Picture a phenylalanine near the very start of a protein chain, out on a flexible-looking loop, with arginines scattered around it. That greasy ring in a crowd of positive charge is the most distinctive feature of the site we are looking at today. It belongs to a rhodanese-like domain-containing protein from Erysipelotrichales, from a family best known for moving sulfur atoms between molecules.

The target sequence, which may be one domain of the protein: MFFKKRKRIDEYVDEVNDNIVLIDVRSQEEYREGHFKGSQNIPLETIRNINIDKSKILYVYCYRGSRSASAVRQLKAMGYNAINIGGIYKTNKKLIGGKS

The starting binder, a minibinder of 72 residues: MLELLRRLVRAFGNGEIQSHAGFEIIADMIIDMLVKVIGAGDYKAEHQYSDLYEELEENYDRAAEREAAALQ

Predicted complex (target, then binder):
Amino acid sequence: MFFKKRKRIDEYVDEVNDNIVLIDVRSQEEYREGHFKGSQNIPLETIRNINIDKSKILYVYCYRGSRSASAVRQLKAMGYNAINIGGIYKTNKKLIGGKS
Amino acid sequence: MLELLRRLVRAFGNGEIQSHAGFEIIADMIIDMLVKVIGAGDYKAEHQYSDLYEELEENYDRAAEREAAALQ
């Protein structure tokens, strides 16, 4: 088998636990409008200022998956175990937010 | 660079590149460009490379689905 089925964003979100930190690298405004429950907002332009224990696994998302791909590249260079889980636009989960 | 990556993504999609390693190389090249154009604030290019990245992922997923179906 040359290919394997890729895990979808909702499956990644279901895996979140005490050892996994869910990170939204979208703007603060996008985050406020709707985001996954339990996620932390660290906009891409501030990713170098991240203050999370390196023992954690970082699940990183944005709207389409491109900003999170960029963020993961930077986080790996900083020594984090980071995974691009894709874009929130594909989620079937209920989001929290919209009260700003 | 966009035209080169567009050709590579299409070569993957039409079966001329048929490997997980080929996917990873092309994806890595697109991500390198995304880092550059996002840093430069080039929103048009960011959109174009993001579209290309999504196309590559869709091509990979279709190839994986076809392979899985062929084994059933």
């Amino acid at each position: 088998m040359f290919f394997k089925k890729r895990k979808r964003i909702d499956e990644y979100v279901d895996e979140v636990n005490d050892n996994i930190v869910l990170i939204d690298v979208r703007s603060q405004e996008e985050y406020r409008e709707g985001h996954f429950k339990g996620s932390q907002n660290i906009p891409l332009e501030t990713i170098r200022n991240i203050n999370i224990d390196k023992s954690k696994i970082l699940y990183v998302y944005c709207y389409r998956g491109s900003r999170s791909a960029s963020a993961v590249r930077q986080l790996k260079a900083m020594g984090y175990n980071a995974i691009n889980i894709g874009g929130i636009y594909k989620t079937n989960k209920k989001l929290i937010g919209g009260k700003s | 660079m966009l035209e080169l990556l567009r050709r590579l993504v299409r070569a993957f999609g039409n079966g001329e590149i048929q490997s997980h390693a080929g996917f990873e190389i092309i994806a890595d090249m697109i991500i390198d460009m995304l880092v550059k154009v996002i840093g430069a604030g080039d929103y048009k290019a960011e959109h174009q490379y993001s579209d290309l990245y999504e196309e590559l992922e869709e091509n990979y997923d279709r190839a994986a689905e076809r392979e899985a179906a062929a084994l059933q």

The ring is the target's Phe3. Around it, the target offers Arg6 and Arg8 on the same loop, Arg64 on another, and Arg67 and Arg73 on a helix, with small residues such as Ser66, Ala69 and Ser70 in between. The binder answers mostly with two helices. Helix 2 brings Asp28 and Asp32 to Arg73, with Ile31, Leu34 and Val35 beside them. Helix 3 runs from Arg64, past Arg6, to Phe3. Every structure and every outcome here is computed, not measured, so an experiment could disagree.

We begin on helix 3 with His47→Asp + Glu57→Leu. In the starting design, His47 hydrogen-bonds to the target's Arg64, while Glu57 packs against Arg6 and forms a salt bridge with it. The variant is predicted to be beneficial, and both mutations go into the template. Asp47 now makes a salt bridge with Arg64, and Leu57 still packs on Arg6 without its former charge pairing. Binder Leu71 also picks up Met1. A full negative charge probably suits Arg64 better than histidine does, though the pair doesn't tell us which mutation helps.

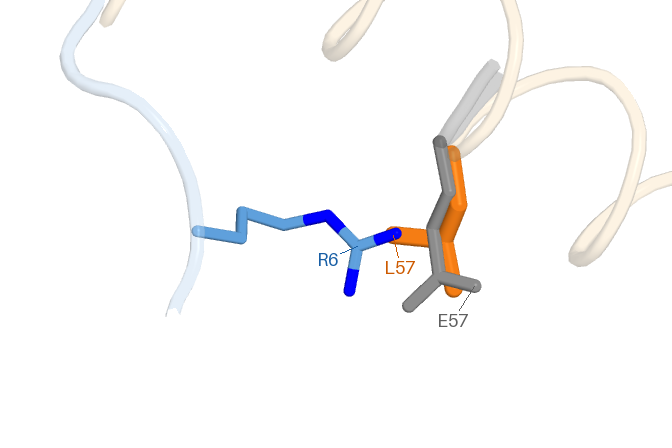
Close-up of Glu57→Leu, with the old side chain in gray, the new one in orange and the target's Arg6 in blue. Here and below, any dashes link polar atoms that lie close in one sampled model; some don't hold up in repeat predictions, and the text doesn't count them.

Next, Val35→Glu + Glu54→Arg. Val35, on helix 2, packs on Ser70 and Arg73. Glu54, on helix 3, has a salt bridge with Arg64 and a hydrogen bond to Tyr89. Predicted binding is weaker, so the template stands. Glu35 does gain a salt bridge with Arg73 and a hydrogen bond to Ser70, but Arg54 only packs on Tyr89. The likely cost is at position 54, where a positive charge replaces the partner of a positive target residue.

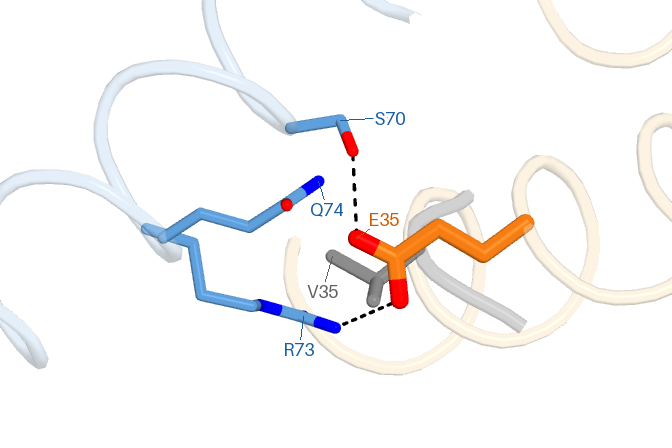
Close-up of Val35→Glu, with the target's Ser70, Arg73 and Gln74.

Now two prolines on helix 3: Asp47→Pro + Ala68→Pro. Asp47 holds its salt bridge with Arg64; Ala68 has no steady contact with the target. This variant scores far below the template in the prediction and is dropped. The model no longer settles on a placement, so there are no new contacts to interpret. Proline lacks the backbone hydrogen that helices use to hold themselves together, so helix 3 itself may suffer, on top of the lost charge.

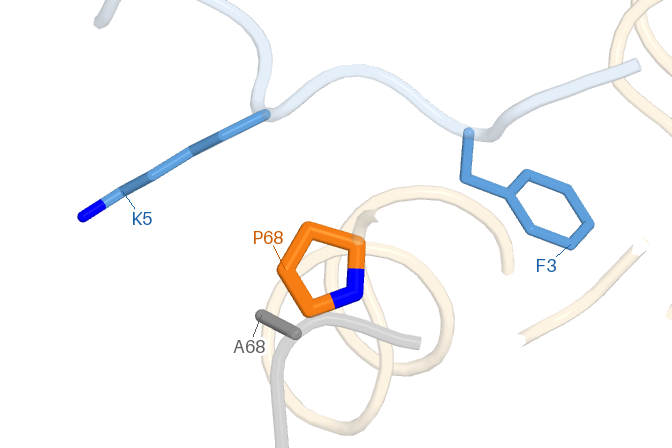
Close-up of Ala68→Pro, with the target's Phe3 and Lys5.

The next variant carries three mutations, Ile31→Gln + Asp61→Tyr + Leu71→Asp. Ile31 packs on Ala69 and Arg73 from helix 2. On helix 3, Asp61 pairs with Arg6 and Leu71 rests on Met1. Predicted affinity falls sharply, and the template stays put. Again the binder's position can't be trusted, which leaves the new side chains unreadable. The changes remove two greasy contacts and one charge pairing together, and that combined loss is a plausible cause.

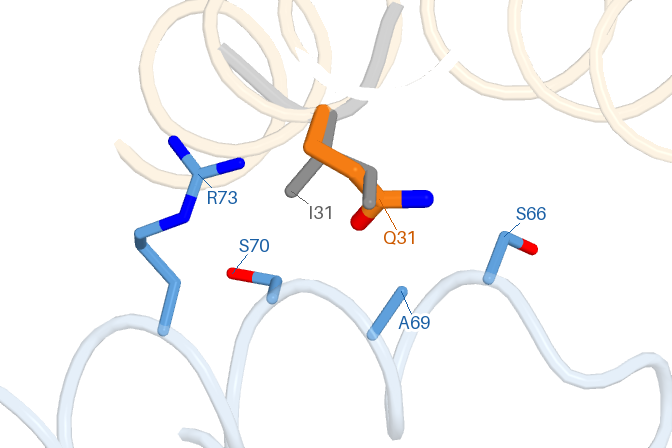
Close-up of Ile31→Gln, with the variant laid onto the earlier design's pose and the target's Ser66, Ala69, Ser70 and Arg73.

Staying on helix 3, we try Asp51→Glu + Glu67→Val. Asp51 makes a salt bridge with Arg64. Glu67 packs on Met1, Phe2 and Phe3, and its side chain hydrogen-bonds to the backbone of both phenylalanines. The swap is predicted to be strongly deleterious, and neither mutation is kept. No dependable placement emerges. Valine's side chain can't form hydrogen bonds, so losing Glu67's hold on the loop may matter, but the change at 51 is tangled up with it.

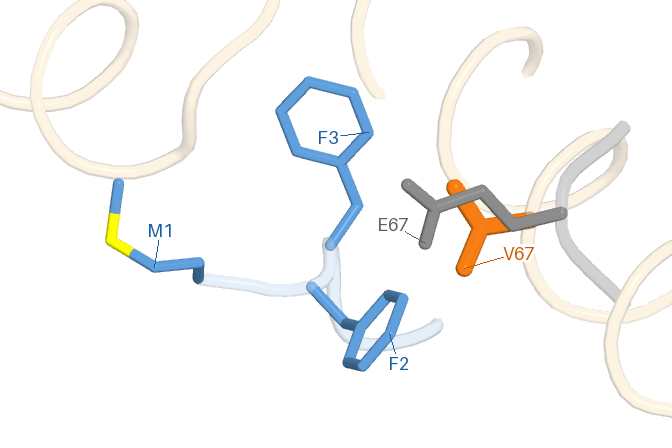
Close-up of Glu67→Val, with the target's Met1, Phe2 and Phe3.

Then comes Met1→Ser + Glu55→Ala. Met1 here is the binder's own first residue, on a loop, and Glu55 is on helix 3. Neither has a steady contact with the target. Predicted affinity increases, and the template takes on both mutations. Ser1 and Ala55 don't touch the target steadily either, so the contacts can't explain the gain.

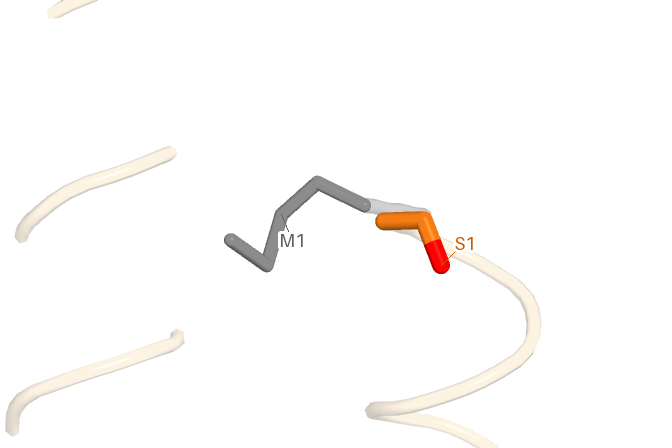
Close-up of Met1→Ser, with no target residue near enough to be drawn.

From that template, consider Phe12→Tyr + Glu67→Met. Phe12 reaches the target's Phe3 from helix 1. Glu67 now packs on Phe2 and Phe3 and hydrogen-bonds to the backbone of Phe3. Predicted binding is far weaker, and the template is unchanged. The new pose is too uncertain to assign contacts. Methionine keeps some bulk but gives up the carboxylate, so the missing hydrogen bond at 67 is one candidate; the added hydroxyl at 12 can't be ruled out.

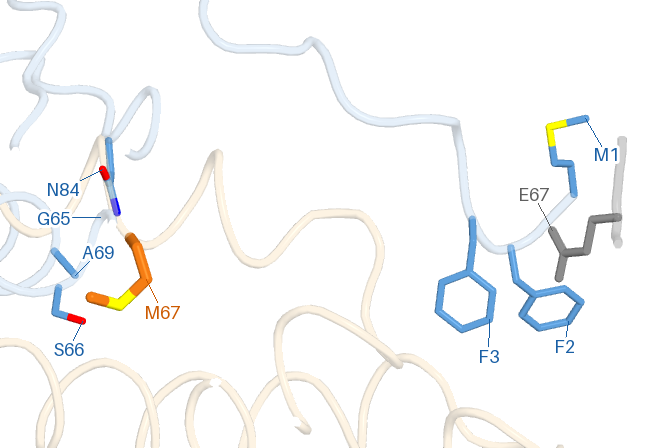
Close-up of Glu67→Met, with the variant laid onto the earlier design's pose and the target's Met1, Phe2, Phe3, Gly65, Ser66, Ala69 and Asn84.

Another pair at this end of helix 3 is Ala64→Ile + Glu67→Lys. Ala64 packs on Phe3, next to Glu67's contacts with the same loop. The variant scores below the template in the prediction, and we move on without it. Ile64 spreads over Phe3, Lys4 and Lys5, yet Lys67 keeps only Phe2, and Ile38 on helix 2 loses Arg67. The extra greasy surface seemingly doesn't make up for the lost hydrogen bond to the loop.

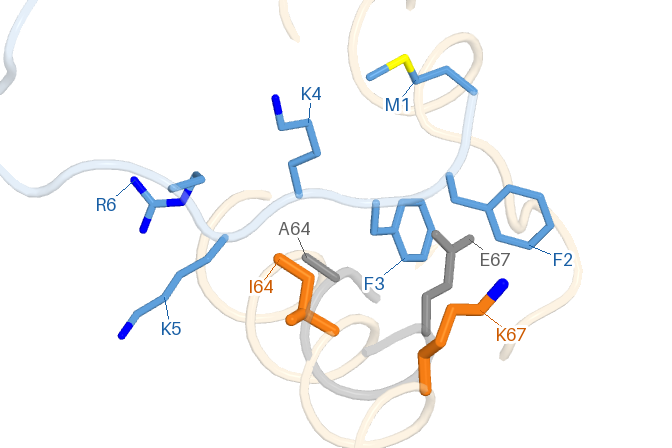
Close-up of Ala64→Ile and Glu67→Lys, with the target's Met1, Phe2, Phe3, Lys4, Lys5 and Arg6.

What about size? Ser50→Tyr + Glu65→Gln puts a large ring on helix 3 where a small serine hydrogen-bonds to Ser66. Glu65 has no steady target contact. The outcome is predicted to be deleterious, so Ser50 and Glu65 remain. Tyr50 packs on Arg64, Gly65 and Ser66, and Glu46 gains a hydrogen bond to Ser66. Meanwhile His20 lets go of Phe3, Leu34 of Ser66, and Ile38 trades Arg67 for Ser66. Tyrosine is probably too big to fit here without shifting its neighbors.

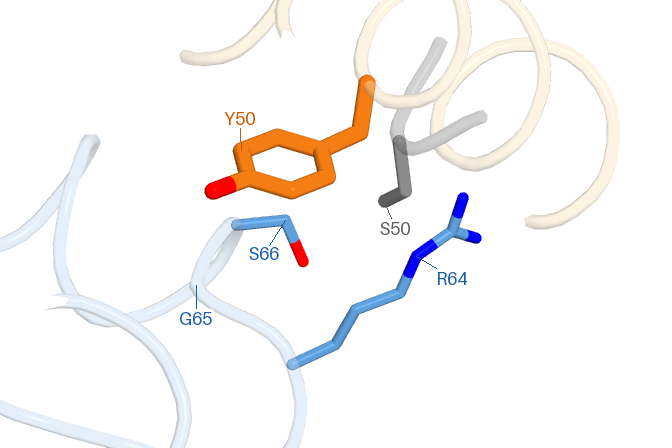
Close-up of Ser50→Tyr, with the target's Arg64, Gly65 and Ser66.

The next variant plays with side-chain length: Asp32→Glu + Glu54→Asp + Leu71→Tyr. Asp32 pairs with Arg73, and Glu54 with Arg64 and Tyr89. Leu71 no longer has a steady contact. Predicted affinity decreases by a large margin, and the template holds. Glu32 has only a marginal contact with Arg73, while Asp54 keeps Arg64 but loses Tyr89. His20 and Ile38 also lose their contacts with Phe3 and Arg67. All the negative charges are still there, so reach, not charge, may be the trouble.

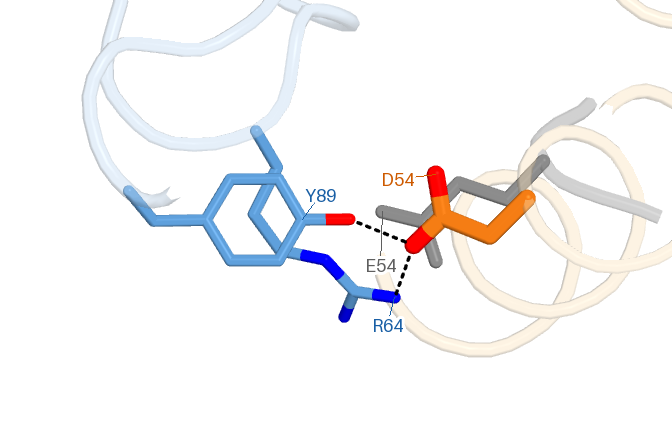
Close-up of Glu54→Asp, with the target's Arg64 and Tyr89.

Now Phe12→Met + Ser19→Met + Glu46→Gln. Phe12 packs on Phe3, Ser19 grazes the same ring from a loop, and Glu46 has a faint contact with Arg67. Predicted binding is weaker, and none of the three is adopted. Met19 now packs on Phe3, but Met12 has no steady contact, and Gln46 has only slight ones with Ser66 and Arg67. Trading the aromatic contact from position 12 for a flexible chain at 19 may be a poor exchange.

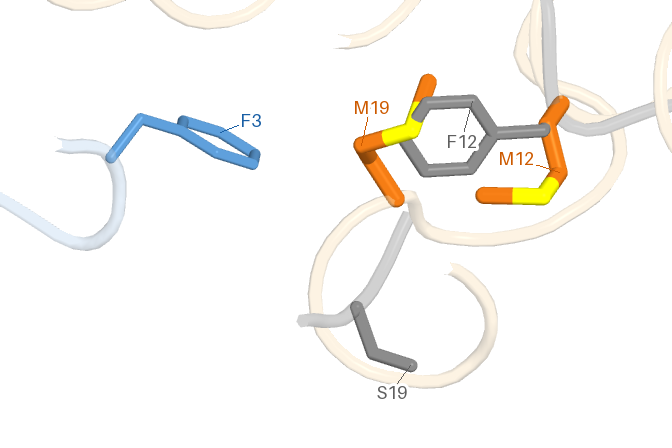
Close-up of Ser19→Met and Phe12→Met, with the old binder laid onto the new pose and the target's Phe3.

Two serines follow on helix 3, in Tyr60→Ser + Glu67→Ser. Tyr60 packs on Phe3 and Arg6, and its side chain hydrogen-bonds to the backbone of Lys4. Glu67 has its usual grip on Phe2 and Phe3. The prediction puts this variant far below the template, which stays as it was. Ser60 has just a trace of contact with Phe3, Ser67 packs only on Phe2, and Ala64 adds Lys5. Serine is small, and here it probably leaves the loop with too little to hold it.

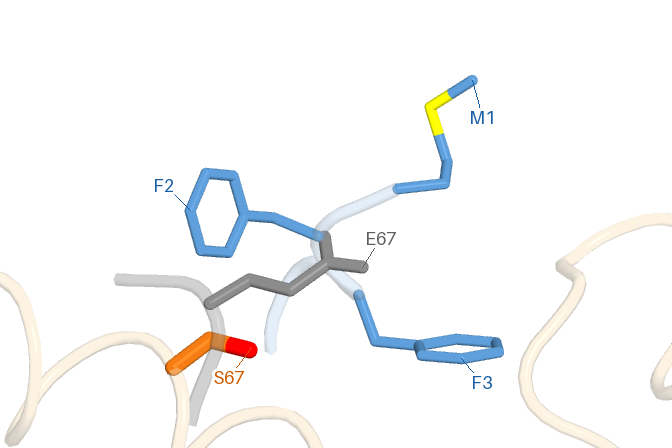
Close-up of Glu67→Ser, with the target's Met1, Phe2 and Phe3.

Back to position 54, with Ser19→Phe + Glu54→Gln. Ser19 barely meets Phe3; Glu54 has the salt bridge with Arg64 and the hydrogen bond to Tyr89. Predicted affinity falls, and the template keeps its serine and glutamate. Phe19 still makes only light contact with Phe3. Gln54 retains Tyr89 and hydrogen-bonds to the backbone of Arg64, but it has no charge to pair with that arginine, a likely part of the loss.

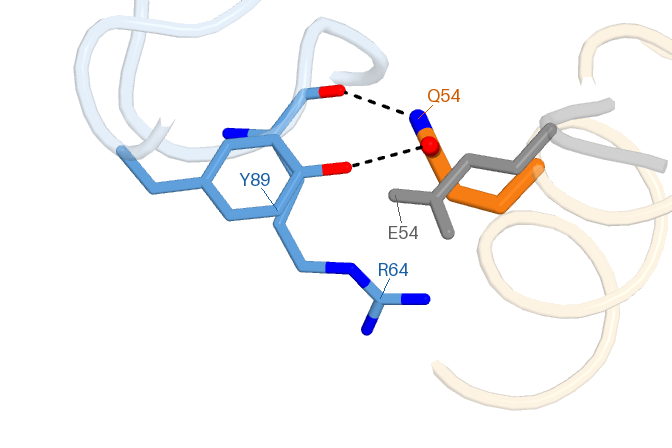
Close-up of Glu54→Gln, with the target's Arg64 and Tyr89.

A milder-looking pair is Ser19→Ala + Leu57→Met. Ser19 has its weak contact with Phe3, and Leu57 packs on Arg6. It is predicted to be deleterious, and the template isn't altered. Yet Ala19 still brushes Phe3, and Met57 still packs on Arg6. The listed contacts look the same, so they don't account for the drop.

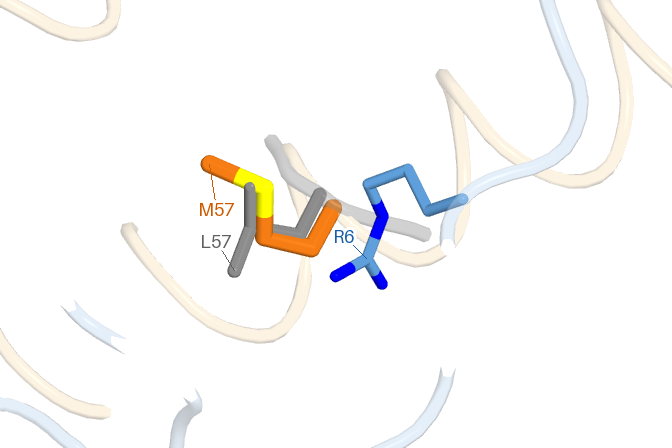
Close-up of Leu57→Met, with the target's Arg6.

On helix 2 we return to Ile31, in Ile31→Asp + Glu65→Asp. Ile31 packs on Ala69 and Arg73, while Glu65 has no steady contact. Predicted binding is much weaker, so isoleucine stays. The model can't place this variant with confidence. A charged side chain is a poor stand-in for a greasy one against Ala69, even with an arginine nearby, and that may be what hurts.

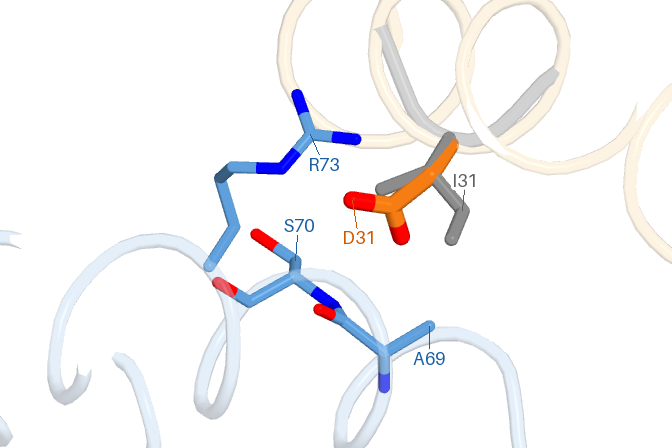
Close-up of Ile31→Asp, with the target's Ala69, Ser70 and Arg73.

Next, Ala27→Glu + Gly39→Pro on helix 2, plus Asn59→Tyr on helix 3. None of the three old residues has a steady contact with the target. The variant is predicted to be beneficial, and all three mutations enter the template. The new residues don't touch the target steadily either. The contacts leave the gain unexplained, and nothing here separates the three.

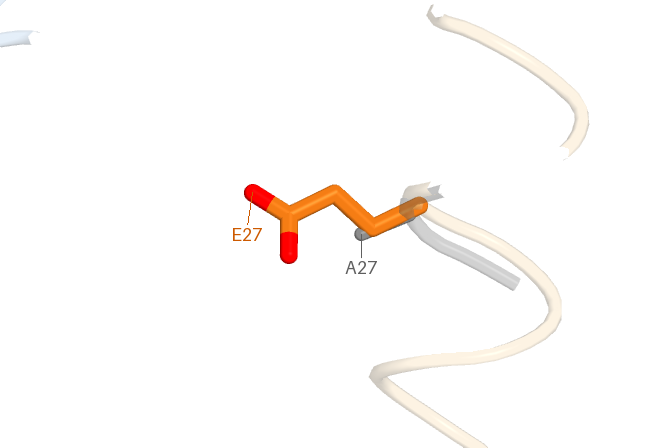
Close-up of Ala27→Glu, with no target residue near enough to be drawn.

With that template, we turn to Arg73 and Asp28→Asn + Asp32→Arg. Asp28 makes a salt bridge with Arg73, plus a hydrogen bond from its backbone. Asp32 adds a second salt bridge. Predicted affinity decreases, and both aspartates stay. Asn28 hardly meets Arg73, and Arg32 packs on it with like charges close together. Removing both negative partners, and adding a positive one, plausibly explains the loss.

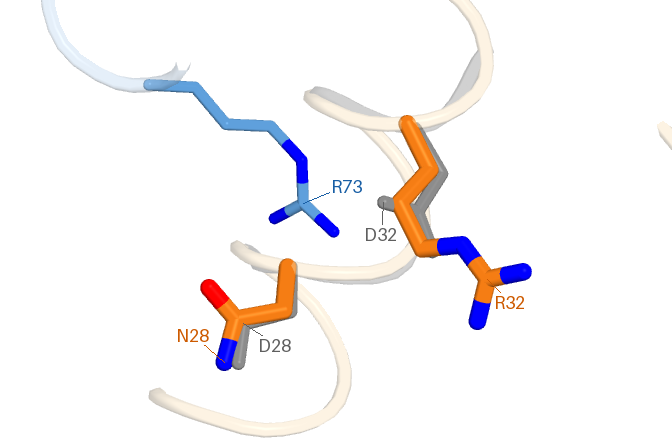
Close-up of Asp32→Arg and Asp28→Asn, with the target's Arg73.

And Glu54→Arg + Leu57→Phe. Glu54 holds Arg64 and Tyr89, and Leu57 packs on Arg6. This one scores far below the template in the prediction and is set aside. Phe57 still packs on Arg6, and Tyr53 gains a hydrogen bond to Asn84, but Arg54 sits near Arg64 with the same charge. That repulsion is the likeliest cost, though the change at 57 could contribute.

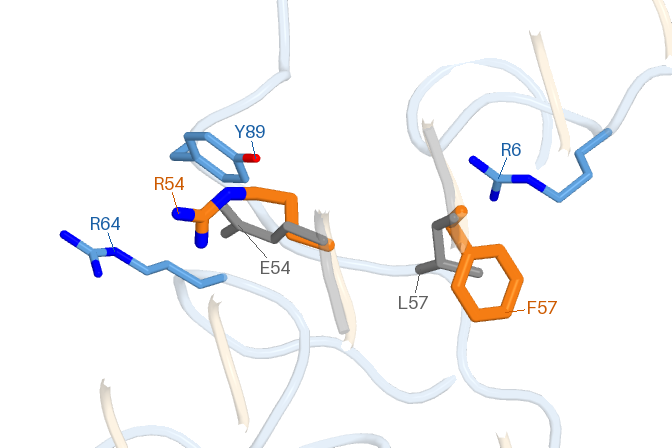
Close-up of Glu54→Arg and Leu57→Phe, with the target's Arg6, Arg64 and Tyr89.

So the best design overall is the current template: the starting binder with Met1→Ser, Ala27→Glu, Gly39→Pro, His47→Asp, Glu55→Ala, Glu57→Leu and Asn59→Tyr. Its predicted binding is far stronger than the starting design's, and its modelled interface is confident.

The sequence of that best design: SLELLRRLVRAFGNGEIQSHAGFEIIEDMIIDMLVKVIPAGDYKAEDQYSDLYEALLEYYDRAAEREAAALQ

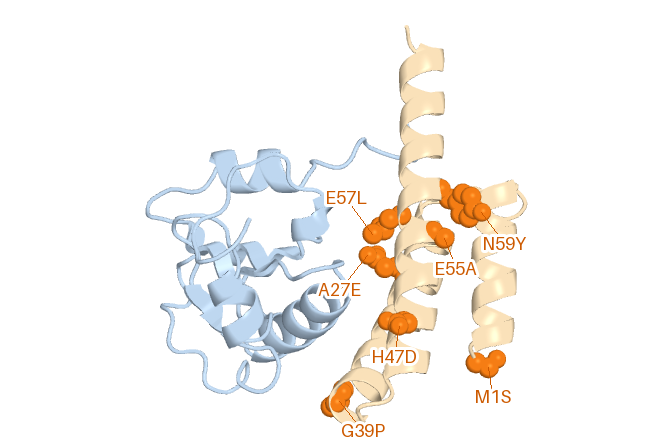
The whole complex, with the target in pale blue, the binder in pale orange and the side chains that differ from the start as orange spheres.

What does this target want from a binder? Above all, the predictions favor negative charge opposite its arginines. Asp47, Asp51 and Glu54 face Arg64, Asp28 and Asp32 face Arg73, and Asp61 faces Arg6 and Arg8. Length seems to matter too: at 54, arginine, glutamine and the shorter aspartate all came out worse, and at 32 so did glutamate and arginine, always in company with other mutations.

Between those charges, the target wants greasy side chains of the right size. Ile31 covers Ala69 and Arg73, and both polar replacements did badly. Leu57 suits Arg6 in the models, while methionine and phenylalanine arrived in weaker variants whose partners may share the blame. Ser50 is best kept small, as far as one paired test can say.

At the Phe3 end, the predictions favor Phe12 and Tyr60 for aromatic contact, and Glu67 for its hydrogen bond to the loop backbone. Valine, methionine, lysine and serine at 67 all appeared in losing variants, though never alone.

What to avoid, then, is positive charge facing Arg64 or Arg73, polar groups in place of Ile31, and proline within helix 3. Proline at 39 on helix 2 is a different case, since it came in with a predicted gain. And keep an eye on residues that never touch the target: two of the three predicted improvements came entirely from such positions, for reasons the contacts don't show.